# A nanobody against the helical face of an ArsR-type protein

A protein surface that mixes hydrocarbon, hydroxyl groups and charge makes competing demands on a binder. Nonpolar side chains benefit from being covered, whereas polar groups need new partners when they lose their water. The site considered here, on an HTH arsR-type domain-containing protein from Gammaproteobacteria, posed this problem across a largely helical surface.

Target sequence: MVNETDINTDMNQSTKQVAMLAILKALAHPMRLKIIVDLINDEEGAERHCTSFGLTVAKATRSHHFKLLKDVGLISHIDKGNHSLAKLRREELEEEFPGLIRLLKNA

Starting nanobody (VHH) sequence: QVQLVESGGGMVQPGGSLRLSCAASGFDFSGYVDSWVRRAPGKGPEWVSDITQDGDIIWYADSVKGRFTISRDNAKNTLYLQMNSLKPEDTALYYCARFDILRLSILGHWGQGTQVTVSS

The predicted pose of the binder on its target:
């Protein structure tokens, strides 16, 4: 059996590389990058409505991009009735990919 | 609670094929990477393949490339491993695992395993 008490430091490199590629691919779009950079430059813990990012596209297109960011794990969704809020998983992102937030901050 | 259940293992002759399934339930909608991991008798774990939630990024160990294919059906929340051209050295207990993409340092969720035995 895998020694699960050590998994946080000895995770298989393939799994880490697959995760990194998914994150990078999700960021490789102007609209998704804008969303993430805006969240990075917000106050820590900010929750933003999906319409507050100044995206001038159809609702379906906007929803698609937020779904991609959520499915890759960059943002979490907070449902408040008819309102959908997005929050950057900042602490986890810094732990798993140190320095990425700093790199993106000026993008 | 969260659960992964593997199935599809069994006994097969060398050169044969098997398809493993891993049914997931109780998980939320966070980003994740799913893995097939095997443990042969007397050996430590060996990662066989990884796949992202959307199926877009895939990894295979060199020992299985060209013979095994990982896939998923998100409508059924099910992960698959198609194993062709099986060899005796593929004999192992096969587990599926799910890891939160931004919490890879935390213990993943694992199934109980399904036995694959390749022998004459």
């Amino acid at each position: 059996m895998v020694n699960e008490t050590d998994i946080n430091t000895d995770m298989n490199q393939s799994t880490k590389q697959v995760a990194m590629l998914a994150i990078l691919k999700a960021l490789a779009h102007p609209m998704r990058l804008k969303i993430i950079v805006d969240l990075i430059n917000d106050e820590e813990g900010a929750e933003r409505h999906c319409t507050s990012f100044g995206l001038t596209v159809a609702k379906a297109t906007r929803s698609h991009h937020f779904k991609l960011l959520k499915d890759v794990g960059l943002i979490s969704h907070i449902d408040k009735g008819n309102h959908s809020l997005a929050k950057l998983r900042r602490e986890e992102l810094e732990e798993e990919f140190p320095g990425l937030i700093r790199l993106l901050k000026n993008a | 609670q969260v659960q992964l259940v593997e199935s599809g293992g069994g006994m097969v002759q060398p050169g044969g094929s098997l398809r493993l399934s891993c049914a997931a339930s109780g998980f939320d909608f966070s980003g994740y990477v799913d893995s097939w991991v095997r443990r042969a008798p007397g050996k430590g774990p060996e990662w066989v393949s990884d796949i992202t939630q959307d199926g877009d990024i895939i990894w295979y160990a060199d020992s299985v490339k060209g013979r095994f294919t990982i896939s998923r059906d998100n409508a059924k929340n099910t992960l698959y491993l198609q194993m062709n051209s099986l060899k005796p050295e593929d004999t192992a207990l096969y587990y599926c695992a799910r890891f939160d993409i931004l919490r890879l340092s935390i213990l993943g969720h694992w199934g109980q395993g399904t036995q694959v035995t390749v022998s004459s």

All structures and effects on binding were computed, not measured. Residues are numbered sequentially along each chain, without an antibody numbering scheme, and CDR1, CDR2 and CDR3 are the nanobody's recognition loops. Each candidate was made from, and compared with, the best design up to that point, called the baseline.

## CDR3 and the charged side of the site

The first candidate combined Phe29 to Leu in CDR1 with Ser105 to Arg in CDR3, and ranked about level with the starting design. Neither residue at binder position 29 made lasting contact with the target. Ser105 had hydrogen-bonded to target Glu96, partly through backbone, whereas the arginine only grazed target Asn8, Glu95 and Glu96. A positive charge near acidic residues thus did not guarantee a salt bridge. Neither mutation was kept.

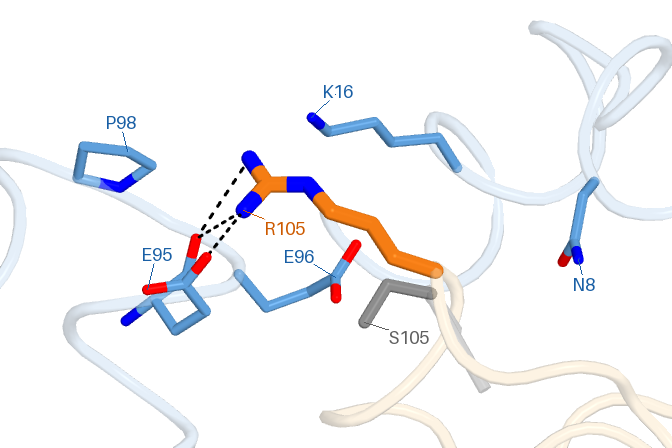
Ser105 to Arg, with the old side chain in gray, the new one in orange, and target Asn8, Lys16, Glu95, Glu96 and Pro98 in blue. These views use one predicted model apiece and draw its polar contacts as dashes; the discussion ignores those that don't recur across predictions.

Arg103 to Asn, in CDR3, made no appreciable difference to predicted binding and was set aside. The arginine had lain against target Glu92 and formed a salt bridge with it, while the shorter, neutral asparagine scarcely reached target Arg89, Glu92 and Glu96. Elsewhere, binder Leu107 met target Asn8, and binder Trp110 parted from target Val2. The ion pair may have been worth little more than the hydration it displaced.

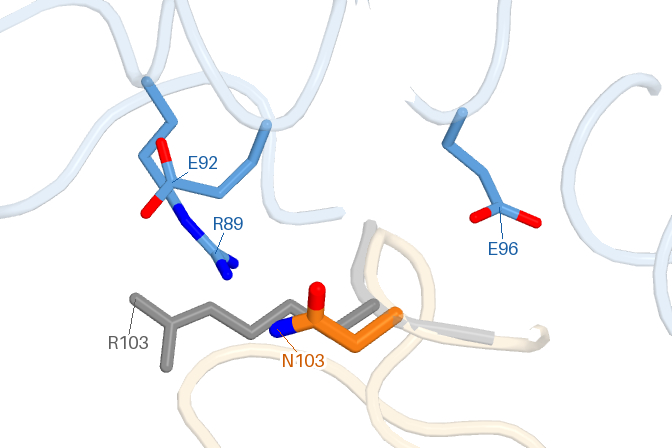
Arg103 to Asn, shown with target Arg89, Glu92 and Glu96.

## The surfaces covered by CDR2 and CDR3

Asp56 to Glu in CDR2, together with Leu107 to Gly in CDR3, was predicted to stabilize the complex. Glu56 preserved the salt bridge to target Lys25 without pressing against the lysine as aspartate had, and Gly107 gave up the leucine's contact with target Glu4. New packing appeared between binder Asp50, Ile101 and Leu104 and target Ser14, Ile23 and Met11, respectively. The longer acid may have paired more comfortably, or glycine may have let CDR3 settle, but their contributions could not be separated. Both mutations entered the baseline.

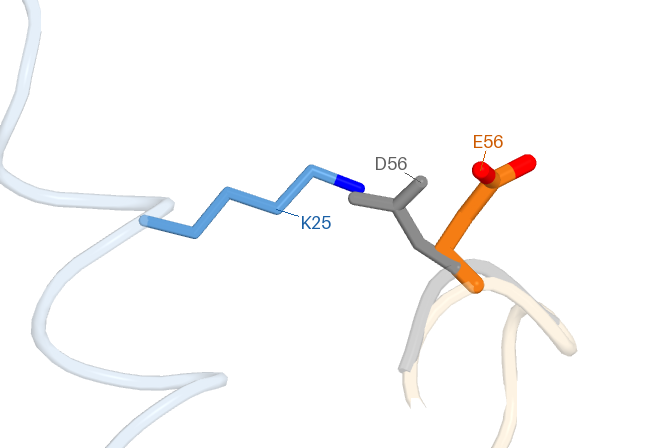
Asp56 to Glu, shown with target Lys25.

Leu102 to Tyr, in CDR3, ranked worse. Leucine had nestled among target Arg89, Glu92, Leu93 and Phe97. Tyrosine retained those neighbors, reached target Ile23 and Gly73, and hydrogen-bonded to the target backbone at Val72, Gly73 and Leu74. Binder Arg103 meanwhile lost both its salt bridge to target Glu92 and its proximity to the like charge of target Arg89. Accommodating the ring and burying its hydroxyl possibly cost more than the added contacts returned, and Leu102 stayed.

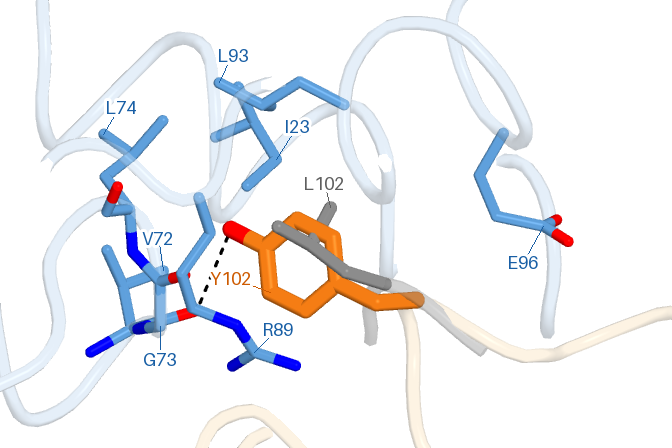
Leu102 to Tyr among target Ile23, Val72, Gly73, Leu74, Arg89, Leu93 and Glu96.

Trp59 to Gly, in CDR2, brought a predicted loss and was dropped. The indole had rested on target Ser14, whereas glycine made only a glancing contact with target Val18. The binder's framework residue Trp47 picked up target Ser14 but lost its packing against Asn12 and its hydrogen bond to Thr15, and binder Asp50 no longer packed against Ser14. The large ring therefore seemed to organize its neighbors as well as cover the helix.

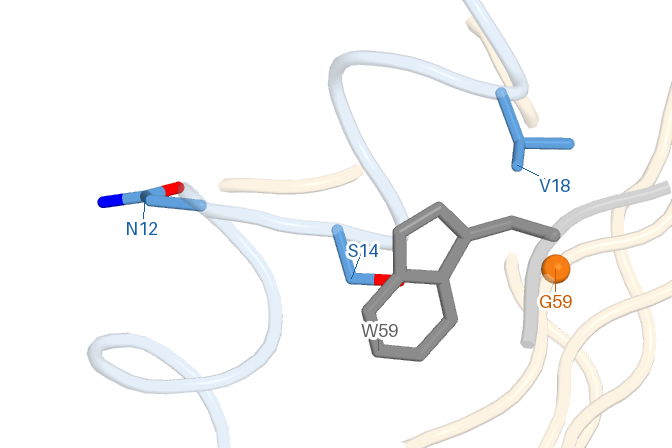
Trp59 to Gly, shown with target Asn12, Ser14 and Val18.

## Polar groups across the three loops

Ser30 to Thr, in CDR1, left the ranking essentially unchanged. Both residues hydrogen-bonded to the backbone of target Lys70, and threonine also leaned on target Asp71. Its extra methyl group apparently offered little beside an acidic residue, and the baseline retained serine.

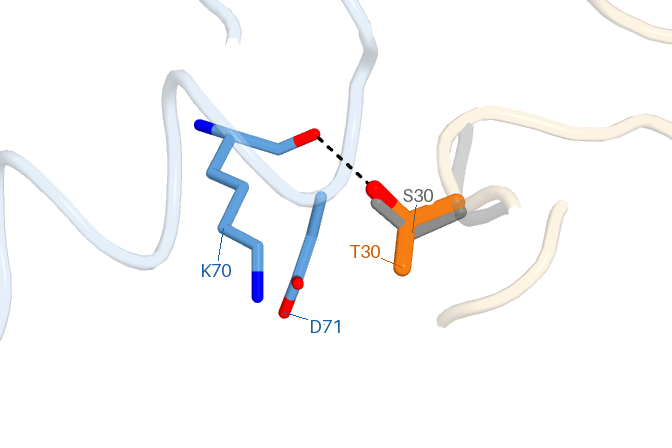
Ser30 to Thr beside target Lys70 and Asp71.

With Ile106 to Lys in CDR3, the candidate was expected to be a stronger binder. Isoleucine had found no consistent partner on the target, but lysine formed a salt bridge with target Glu95. A long, flexible cation suited this acidic stretch of helix, and the new pairing plausibly outweighed the accompanying loss of the hydrogen bond from binder Ser30 to target Lys70. Lys106 was carried forward.

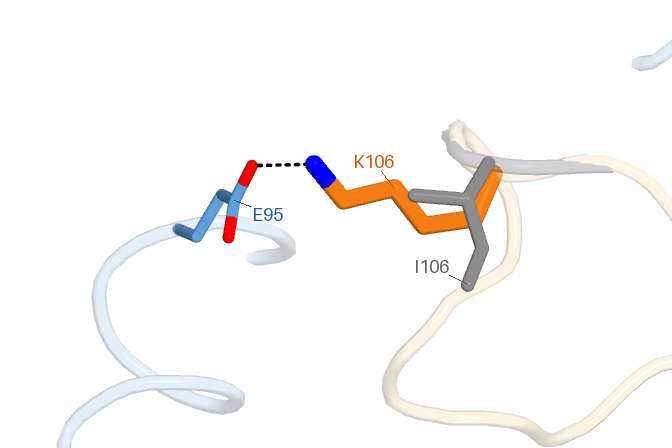
Ile106 to Lys, shown with target Glu95.

Asp50 to Ser, in CDR2, produced a large predicted loss. Aspartate had fitted against target Ser14 and Thr15 and hydrogen-bonded to both, while serine merely touched target Val18. Binder Trp47 lost its hydrogen bond to Thr15 and gained contact with Ser14, and binder Trp59 shifted from Ser14 to Val18. A carboxylate is a good acceptor for neighboring hydroxyl groups, and serine was probably too short to sustain this network. Asp50 remained.

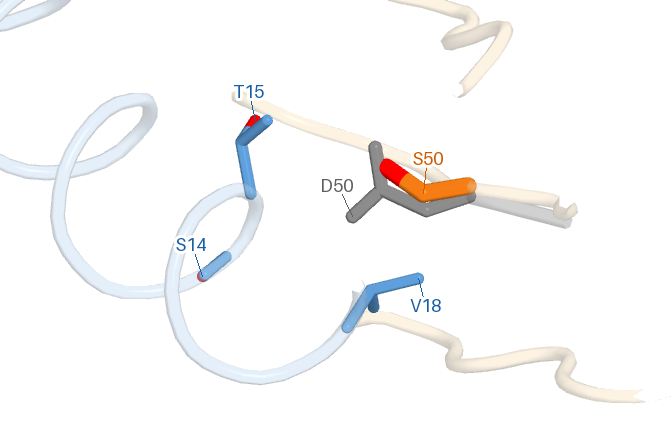
Asp50 to Ser, shown with target Ser14, Thr15 and Val18.

Tyr32 to Arg, in CDR1, was predicted to be roughly neutral and was not adopted. Neither side chain engaged the target persistently, which may explain why so marked a change in chemistry went unregistered.

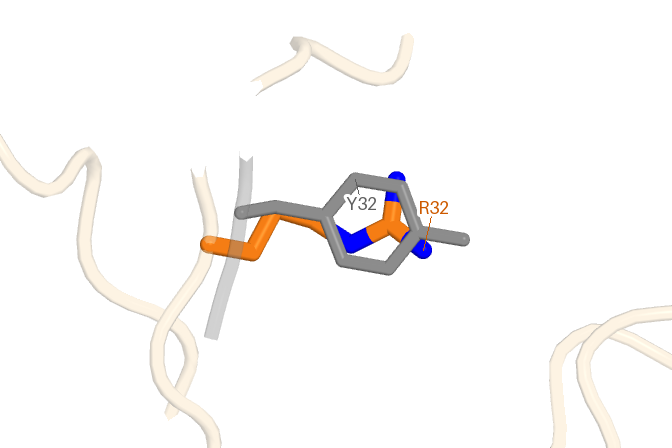
Tyr32 to Arg, with no target residue near enough to be drawn.

Asp100 to Glu, in CDR3, gave a predicted gain and joined the baseline. Either acid formed a salt bridge with target Arg89, so the identity of the contact did not explain the difference. The additional methylene group may have allowed the carboxylate to meet the arginine at a better angle or with less strain in the loop.

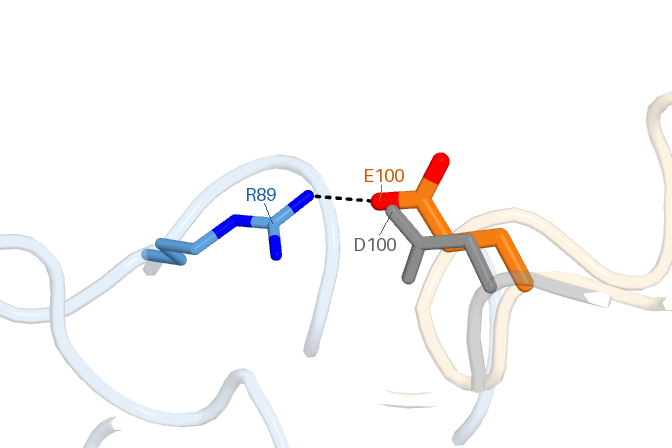
Asp100 to Glu, shown with target Arg89.

Asp50 to Arg, in CDR2, was predicted to destabilize the complex and was discarded. Like aspartate in this baseline, arginine lay against target Ser14, Thr15 and Val18 and hydrogen-bonded to Ser14 and Thr15. It even added a hydrogen bond to target Asn12. However, binder Trp47 lost its contact with target Met11 and its hydrogen bond to Thr15, and binder Leu104 withdrew from target Ala19. Both replacements at position 50 thus broke the same Trp47 bond, suggesting that aspartate was sized to satisfy the helix without disturbing its neighbors. Arginine's own hydrogen bonds may explain why it fared less poorly than serine.

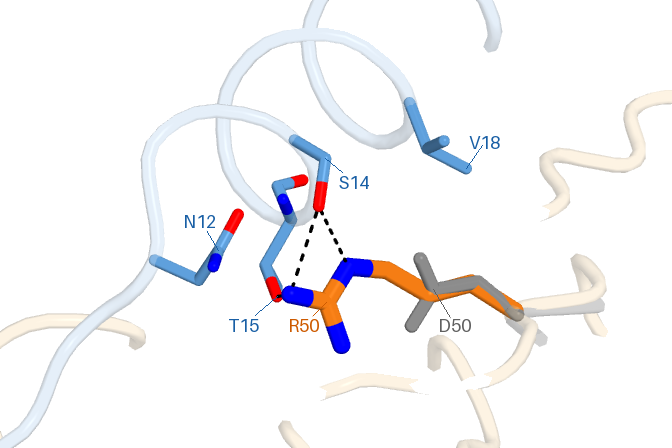
Asp50 to Arg, shown with target Asn12, Ser14, Thr15 and Val18.

Glu100 to Asp and Gly107 to Leu, which restored the starting residues at these CDR3 positions, together ranked worse. The salt bridge to target Arg89 persisted, and Leu107 again met target Glu4. Binder Ile101 exchanged target Phe97 for Val72, binder Leu104 exchanged target Ala19 for Thr15, and binder Trp47 lost target Asn12. The result agreed with the earlier preference for glutamate at position 100, so it established no separate penalty for leucine. The baseline kept Glu100 and Gly107.

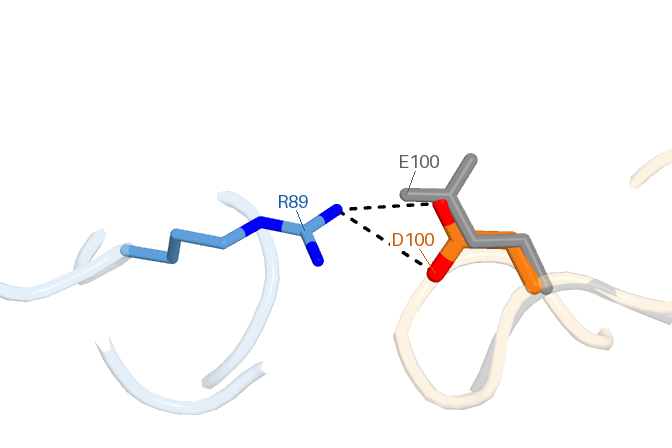
Glu100 to Asp, shown with target Arg89.

## The CDR1 edge and the nonpolar face of the helix

Ser30 to Asn in CDR1, paired with Phe99 to Tyr in CDR3, ranked on a par with the baseline. In that baseline, Ser30 once more hydrogen-bonded to the backbone of target Lys70 and also touched target Asp71. Asparagine kept only the Asp71 contact. Tyr99 preserved the phenylalanine's packing against target Thr15 and extended to Met11. The effects may have been small or may have canceled, and neither mutation was retained.

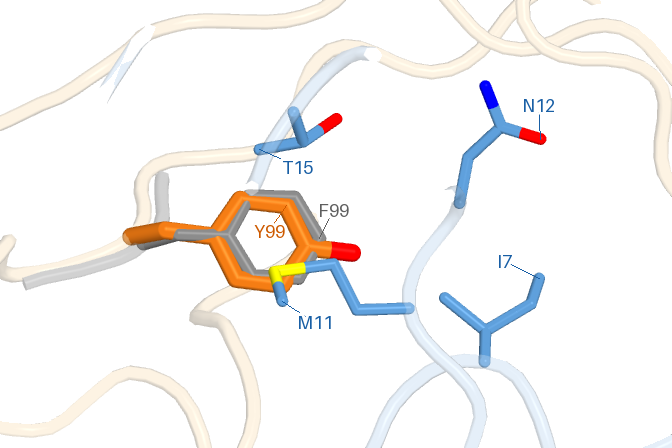
Phe99 to Tyr, shown with target Ile7, Met11, Asn12 and Thr15.

Ser30 to Asp yielded neither a clear predicted gain nor a loss. The hydrogen bond to the backbone of target Lys70 gave way to a salt bridge with its side chain, but the new carboxylate also sat against the like charge of target Asp71. In the binder's framework, Tyr95 gained contact with target Val2. Attraction and repulsion plausibly offset each other, and serine stayed.

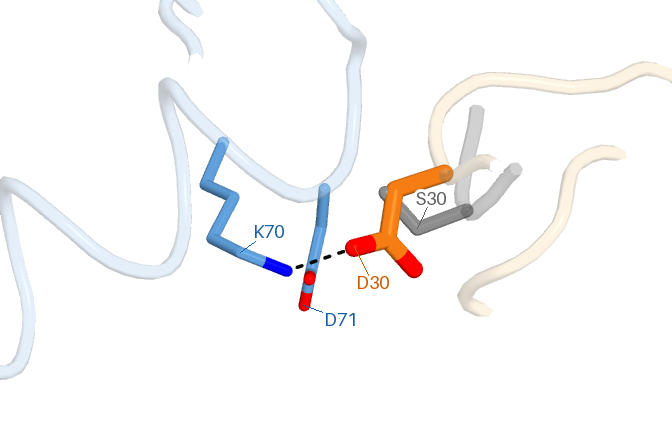
Ser30 to Asp beside target Lys70 and Asp71.

The candidate carrying Ser30 to His in CDR1 and Ile101 to Trp in CDR3 was expected to be a weaker binder. Histidine lost the hydrogen bond to target Lys70 and only brushed target Asp71 and Arg89. Tryptophan kept the isoleucine's contacts with target Ala19 and Ile23, lost Phe97, and added Ala22 and Val72, with a hydrogen bond to the Val72 backbone. Binder Trp47 and Leu104 separated from target Met11 and Ala19, respectively. Because position 30 had tolerated other residues, crowding by the indole was a reasonable suspicion, but neither mutation was tested alone. Both were dropped.

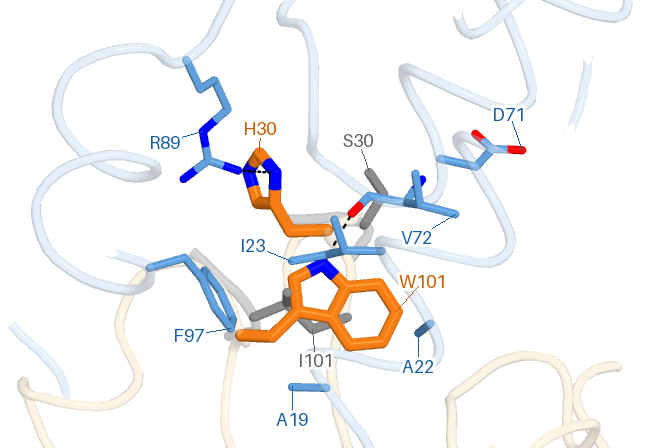
Ile101 to Trp and Ser30 to His, shown with target Ala19, Ala22, Ile23, Asp71, Val72, Arg89 and Phe97.

Val33 to Ile, in CDR1, left predicted stability about where it was. Both branched side chains covered target Thr15, Val18 and Ala19. There appeared to be room for the extra carbon but no new partner for it, and valine was kept.

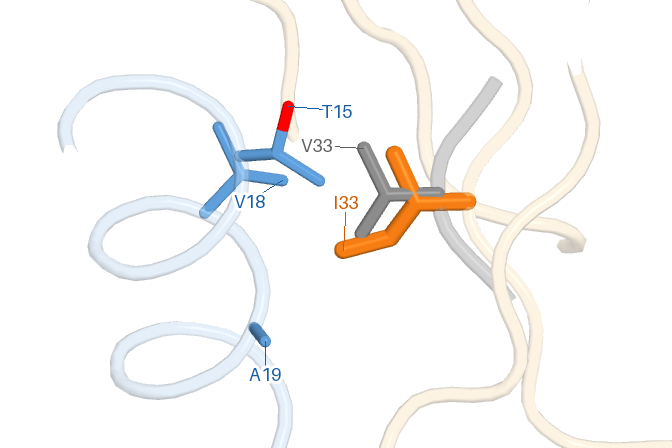
Val33 to Ile, shown with target Thr15, Val18 and Ala19.

## The interface as a whole

The best design carried Asp56 to Glu, Asp100 to Glu, Ile106 to Lys and Leu107 to Gly. It ranked far better than the start, and its interface was predicted with confidence.

Final nanobody sequence: QVQLVESGGGMVQPGGSLRLSCAASGFDFSGYVDSWVRRAPGKGPEWVSDITQDGEIIWYADSVKGRFTISRDNAKNTLYLQMNSLKPEDTALYYCARFEILRLSKGGHWGQGTQVTVSS

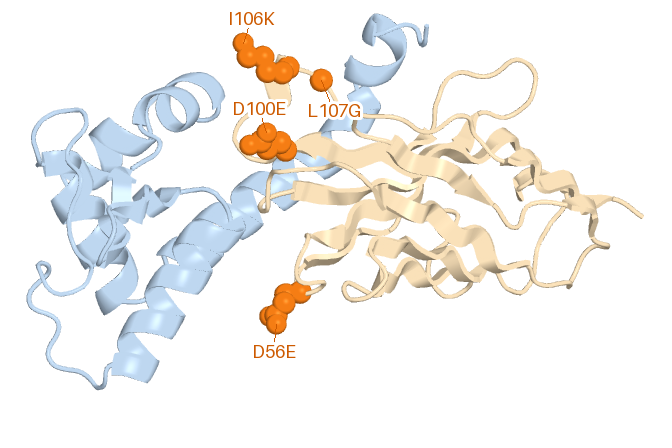
The whole final complex, with the target in pale blue, the binder in pale orange, and the side chains that differ from the start as orange spheres.

At target Ser14 and Thr15, the predictions favored a compact hydrogen-bond acceptor, binder Asp50, accompanied by the rings of Trp47 and Trp59. Moderately sized aliphatic side chains served the nonpolar surfaces. Binder Val33, Ile57, Ile101 and Leu104 lined the helix from target Thr15 to Ile23, while binder Leu102 reached target Leu93 and Phe97. Hydrogen bonds also joined binder Gly31 and Gln53 to the backbone of target Asp71, and binder Leu104 and Ser105 to target Glu96.

Around these contacts, the predictions favored long side chains of complementary charge. The clearest cases were binder Glu100 opposite target Arg89 and binder Lys106 opposite target Glu95. Binder Glu56, opposite target Lys25, was supported only in combination with Gly107. Binder positions 30, 32, 33 and 103 accepted the single mutations tried without evident benefit.

The predictions argued against replacing Asp50 with serine or arginine, removing the ring of Trp59, and introducing a bulky aromatic residue at position 102 or, less certainly, 101. They favored side chains that met their partners while sparing the surrounding network over those that simply touched more of the target.